The target is a bacterial mannose-6-phosphate isomerase-like protein of the cupin superfamily.

Target sequence: MKVGIYGPRGHDPQGPHIRDEIYVIISGTGTFVKNDERRPFQPLDLLFVEAGATHRFEDFTEDFATWVLFWGPKGGEMLSTSFKN

Starting binder sequence: ETPEEKVERIKRERIGATVARLTAALRSGEMSLEEALRELAEEYGAELEEETPEGLYYITLPKSELPYIVSLFSAPGLPPSDIAEIYRYVFQ

Computed backbone of the complex, before any changes:
């Protein structure tokens, strides 16, 4: 599992990701688009993106920042059998 | 509670306090994204890595940390159903 921080400015250049992802909003507001479904976001919102989903952040404020958590091989957890307790 | 369980509980509480502090500092603009992630890396004894092509910096943690990390980020105001769904999806 990888944990990072993402804070784009102006435009979110992200394309489709092939890993499962969670965003936990730190600061800012805007619109989250996943598979053409639009949803507003605000601090402390939790956003889940399954592997292969198209997603991007739009219309976000200049202070936008989010935790990003992502895991698994390309294609998400459905393709991995190597994780152990 | 075993001694080993107690040590892990204290460690997780310390990490939770660090995550909350870094999140607040990022929200206030007191800390840059890189600074916050470096402090998180030090807390875990991990190294910063770069995810390309996005240029995202990250740390690598065991997947077993995910429930604790998500619960620390899920401060009051997050929908309980979203959290429960993610836990079921990840830990099935």

The structures and binding effects described here all come from prediction, not from measurement.

Trial 1. What does K63E, a charge reversal in helix 3, do to the starting binder?

Result: Predicted binding is about the same, so the start remains the parent sequence, the best design so far. Binder K63 rests against target W71, whereas glutamate touches target M1 and hydrogen-bonds to the backbone of G72. Binder I69 also reaches target M1. The old and new contacts seem to be of similar value.

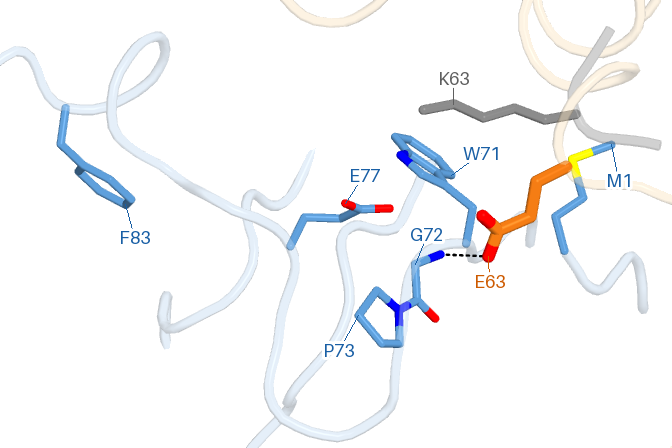
K63E, with the old side chain in gray, the new one in orange, and target residues including M1, W71 and G72 in blue. Only one of the repeated predictions is pictured each time, with dashes for its possible hydrogen bonds; the text goes by what most predictions agree on, which may be fewer bonds.

Trial 2. How does the binder fare with R27Q + Y89F, in helices 1 and 4?

Result: The calculation has no clear preference, and the pair is dropped. Glutamine, like arginine, touches target I26 and hydrogen-bonds to its backbone, so those contacts need no positive charge. Binder residue 89 loses its hydroxyl and trades target F48 for W71, one aromatic partner for another.

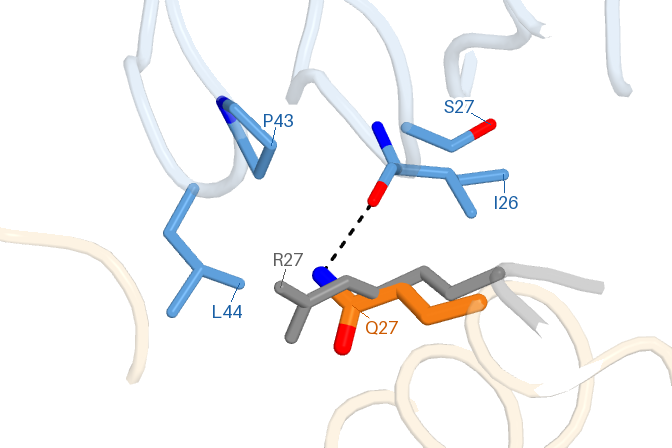
R27Q beside target I26, S27, P43 and L44.

Trial 3. What follows from L22M in the binder's first helix?

Result: This mutation is predicted to strengthen binding and enters the parent sequence. Neither leucine nor the more flexible methionine keeps a lasting contact with the target. Elsewhere, binder F73 gains target V3, while binder I86 loses target F48. The effect may be indirect, but these contacts do not explain it.

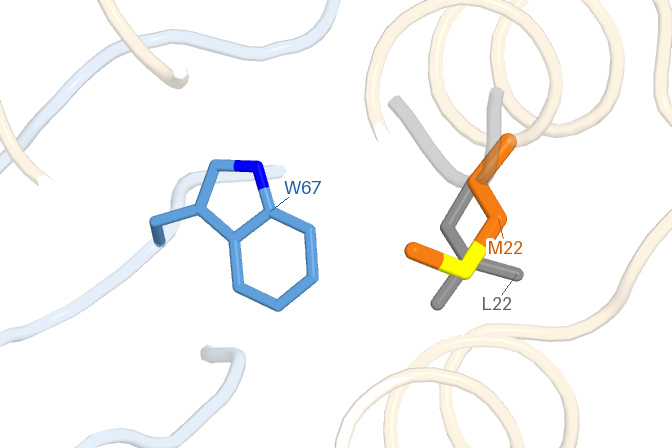
L22M, shown with target W67.

Trial 4. How does Y89M, which removes an aromatic ring from binder helix 4, compare with the parent sequence?

Result: The two perform alike in silico, and tyrosine stays. Methionine lies against target I22, F48 and W71, a hydrophobic patch that suits its nonpolar chain, and its backbone hydrogen-bonds to W71. The binder also shifts, gaining contacts such as a hydrogen bond from its T60 to target K2 and losing others, including that of its L56 with target F70. The gains and losses may cancel.

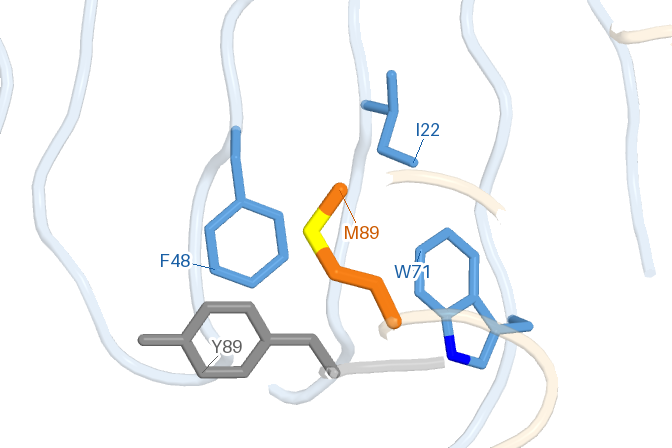
Y89M with target I22, F48 and W71.

Trial 5. What happens when E54M replaces a charge in a binder loop with a nonpolar side chain?

Result: Predicted binding hardly moves, and the mutation is not kept. Glutamate has no persistent target partner here, while methionine reaches the ring of target Y6. Binder L33 also meets target A65. Methionine on an aromatic ring is a reasonable match, but an added contact need not bring a net benefit.

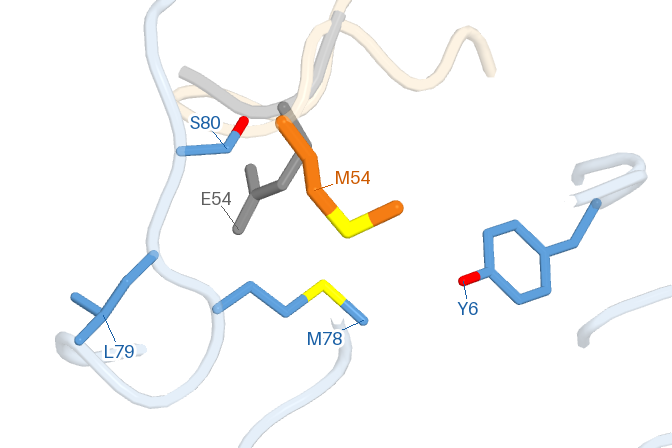
E54M with target Y6, M78, L79 and S80.

Trial 6. What is the effect of Y58W in the binder's second strand?

Result: The variant is predicted to bind worse and is set aside. Tryptophan touches target K2 and F70, just as tyrosine does, and the losses appear elsewhere. Binder E51 gives up its salt bridge to target R19, and binder L56 and L61 no longer nestle against target F70 and M1, respectively. The larger ring may disturb how this strand sits along the target.

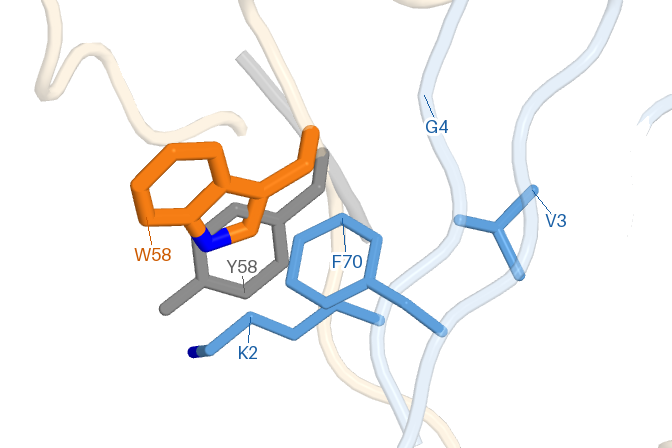
Y58W beside target K2, V3, G4 and F70.

Trial 7. How does the calculation treat Y58E + K63I, in binder strand 2 and helix 3?

Result: The pair is disfavored, leaving the parent sequence unchanged. Beforehand, binder Y58 lies against target K2 and F70, and binder K63 only grazes target M1 and W71. The variant cannot be placed on the target with confidence, so its contacts are unknown. Losing the ring at 58 is a plausible cost, but the two mutations cannot be separated.

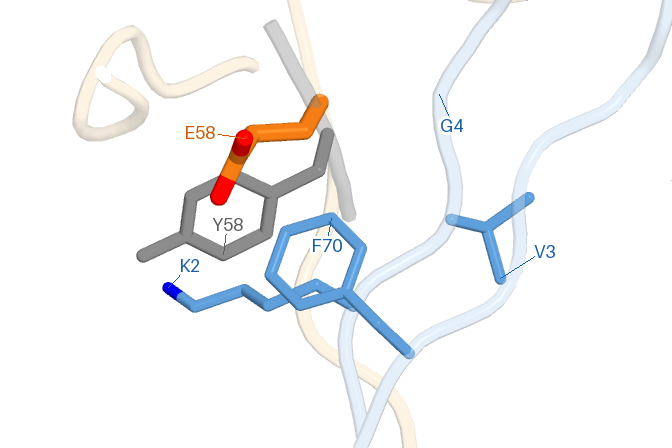
Y58E with target K2, V3, G4 and F70.

Trial 8. What comes of P76Q in binder helix 3?

Result: It outperforms the parent sequence in silico and is carried forward with L22M. Proline sits against target L44, which glutamine only brushes. The binder repositions, bringing its V19 against target W67 and its T23 against target I26 and W67, while giving up some packing on target M1, V3 and L46. Replacing proline restores a backbone NH and relaxes a conformational restriction, so the benefit may come from a better overall seating.

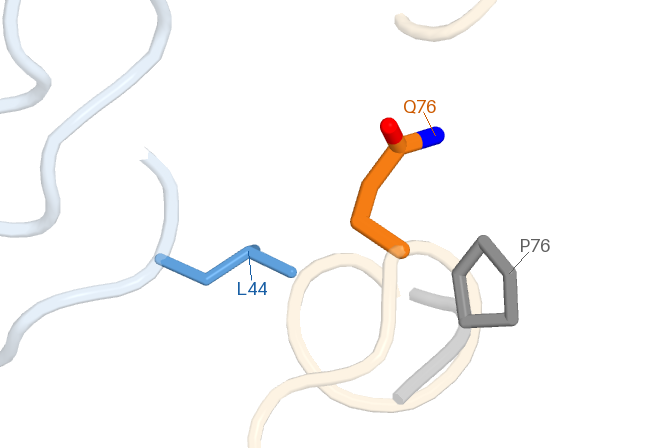
P76Q near target L44, with the old binder laid onto the new pose.

Trial 9. Does Y89R, placing a positive charge in binder helix 4, alter the prediction?

Result: It is about level by the score, and tyrosine is retained. Both side chains contact target I22, F48 and W71. Arginine's hydrocarbon stem and flat guanidinium group can plausibly stand in for a ring on this patch. Binder E85 also picks up target L46, with no evident benefit.

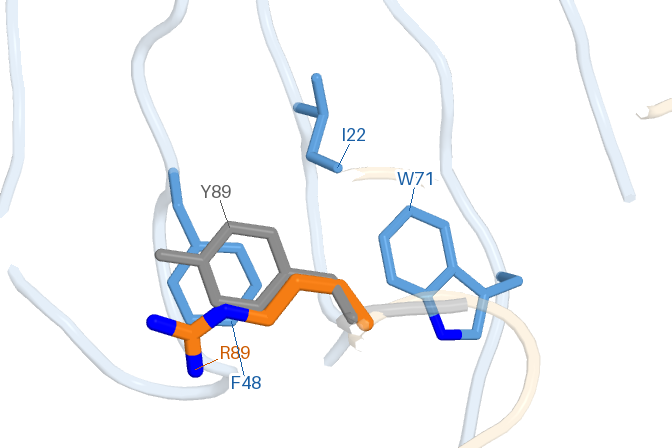
Y89R beside target I22, F48 and W71.

Trial 10. What does F73V + Y89V do in binder helices 3 and 4?

Result: The combination is predicted to weaken binding and is not adopted. Binder F73 spans target V24, W67 and L69, but the shorter valine misses L69. Valine at 89 keeps tyrosine's partners, target I22, F48 and W71. Among other rearrangements, binder T23 loses target I26 and W67, and binder G55 gains a backbone hydrogen bond to target G7. Poorer filling at 73 and valine's low helix propensity are both possible causes, and neither mutation is isolated.

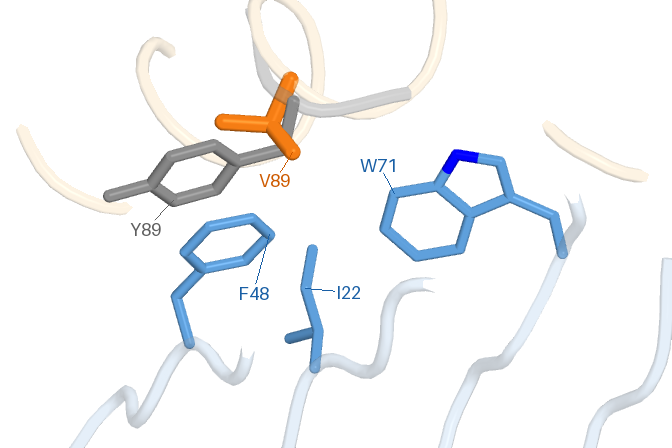
Y89V with target I22, F48 and W71.

Trial 11. How does the binder respond to D82Y in helix 4?

Result: It is predicted to bind about as well as before, so aspartate stays. Either residue touches target L46. With tyrosine, binder L78 and E85 also meet target L44 and L46, respectively. A ring might seem a better neighbor for leucine than a carboxylate, yet no advantage emerges.

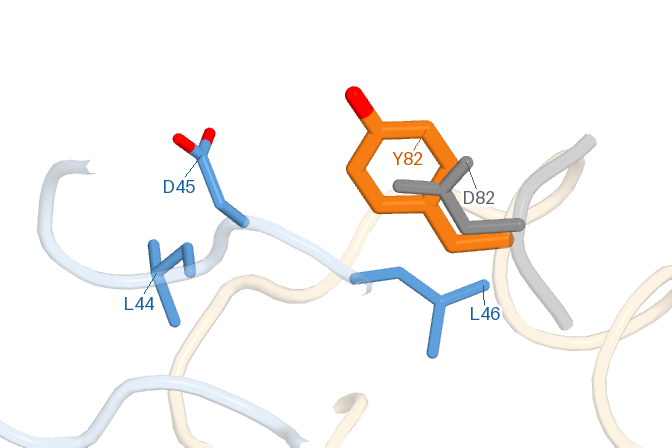
D82Y beside target L44, D45 and L46.

Trial 12. What is the outcome of T23R + R27K, both in binder helix 1?

Result: The pair is favored by the calculation and joins L22M and P76Q in the parent sequence. Before the change, binder T23 touches target I26 and W67, and binder R27 touches target I26 and S27 and hydrogen-bonds to the I26 backbone. Neither replacement stays in contact with the target, and the salt bridge from binder E51 to target R19 is among the other losses. However, binder L33 in helix 2 leaves target G7 and gains I26, A65 and T66. That packing may outweigh the losses, though the credit belongs to the two mutations together.

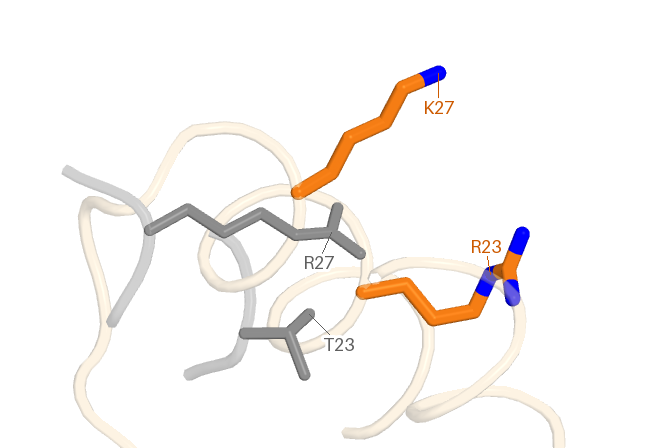
T23R + R27K, with the old binder laid onto the new pose and no target residue near enough to be drawn.

Trial 13. Where does L37F + F73P, in binder helices 2 and 3, stand against the parent sequence?

Result: It is far inferior by the score and is discarded. Binder L37 contacts target G4 and I5, and phenylalanine extends this to V3 and W67. Proline at 73 loses the ring's hold on target V24, W67 and L69, and may distort its helix. Despite some new contacts elsewhere, binder L33 loses target A65 and T66, and binder E34 loses target I5. Crowding at 37, a gap at 73, or both could be responsible.

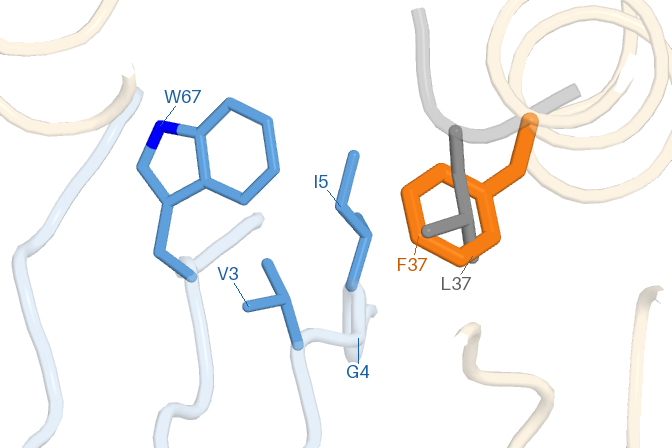
L37F with target V3, G4, I5 and W67.

Trial 14. What does the calculation make of L37F + Y58F, in binder helix 2 and strand 2?

Result: This variant underperforms by a wide margin in silico, and the parent sequence stands. Binder residue 58 touches target K2 with or without its hydroxyl. Phenylalanine at 37 adds target V3 to G4 and I5, but binder L33 comes away from target A65, T66 and W67. Both variants containing L37F lose L33 contacts, suggesting that the bulkier ring displaces helix 2.

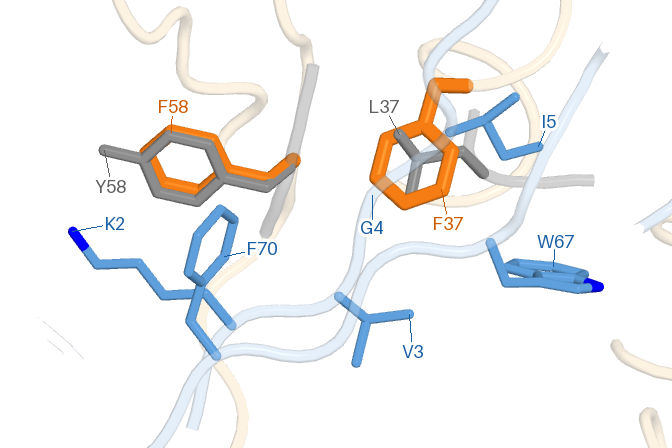
L37F + Y58F with target K2, V3, G4, I5, W67 and F70.

Trial 15. What happens when F73Y adds a hydroxyl in binder helix 3?

Result: The variant is predicted to bind far worse, so phenylalanine stays. Binder F73 sits among target V24, W67 and L69, while the tyrosine variant yields no reliable binding arrangement. A likely reason is that this hydrophobic site offers the hydroxyl too little room or no hydrogen-bond partner to replace water.

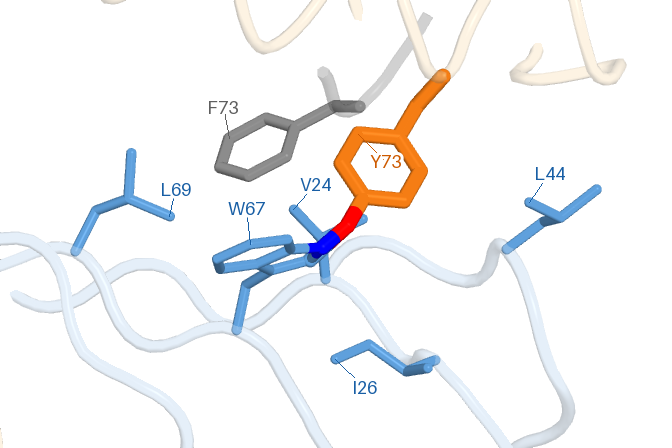
F73Y with target V24, I26, L44, W67 and L69.

Trial 16. What does Y58F do on its own in binder strand 2?

Result: The calculation is essentially indifferent, and tyrosine is kept. Phenylalanine preserves the contact with target K2 and adds F70, while binder K63 meets target W71. The hydroxyl therefore appears dispensable, which points to L37F as the main cause of the large drop in trial 14.

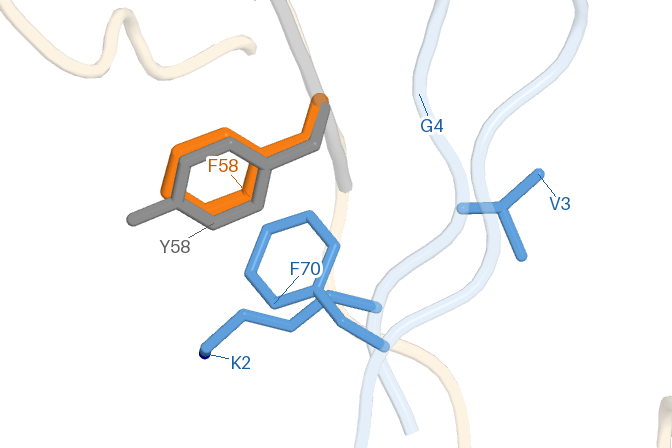
Y58F beside target K2, V3, G4 and F70.

The best design overall carries L22M + T23R + R27K + P76Q. It is predicted to bind far better than the start, and its interface is modelled with confidence.

Final binder sequence: ETPEEKVERIKRERIGATVARMRAALKSGEMSLEEALRELAEEYGAELEEETPEGLYYITLPKSELPYIVSLFSAQGLPPSDIAEIYRYVFQ

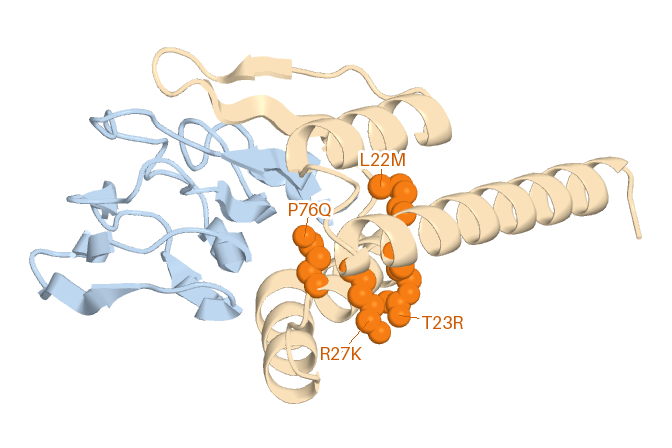
The final complex, with the target in pale blue, the binder in pale orange, and side chains that differ from the start as orange spheres.

The predictions favor a binder that pairs with the target's first strand and covers the neighboring hydrophobic surface. Binder Y57, I59 and L61 make backbone hydrogen bonds to target I5, V3 and M1, respectively, and binder L56 lies against target Y6, V68 and F70. At binder position 58, tyrosine and phenylalanine serve about equally, while tryptophan is disfavored.

On the binder's helices, the preference is for phenylalanine at 73, against target V24, W67 and L69, and leucine at 37, against target G4 and I5. Binder L33 covers target I5, I26, A65, T66 and W67, and its packing seems worth protecting, although that position is never varied. The predictions argue against phenylalanine at 37 and tyrosine at 73. Valine and proline at 73, like glutamate at 58, appear only in disfavored pairs and deserve caution.

Binder I86, Y89 and V90 cover the patch formed by target I22, L46, F48 and W71. Position 89 is tolerant, accepting long side chains as different as methionine and arginine. Extra hydrophobic bulk at binder 54 or 82 brings no predicted gain. The calculation does favor glutamine over proline at 76, where in the final design it touches target I26 and hydrogen-bonds to W67. It also favors binder M22 and the pair R23 and K27, which make no lasting target contact and may instead help position the residues that do.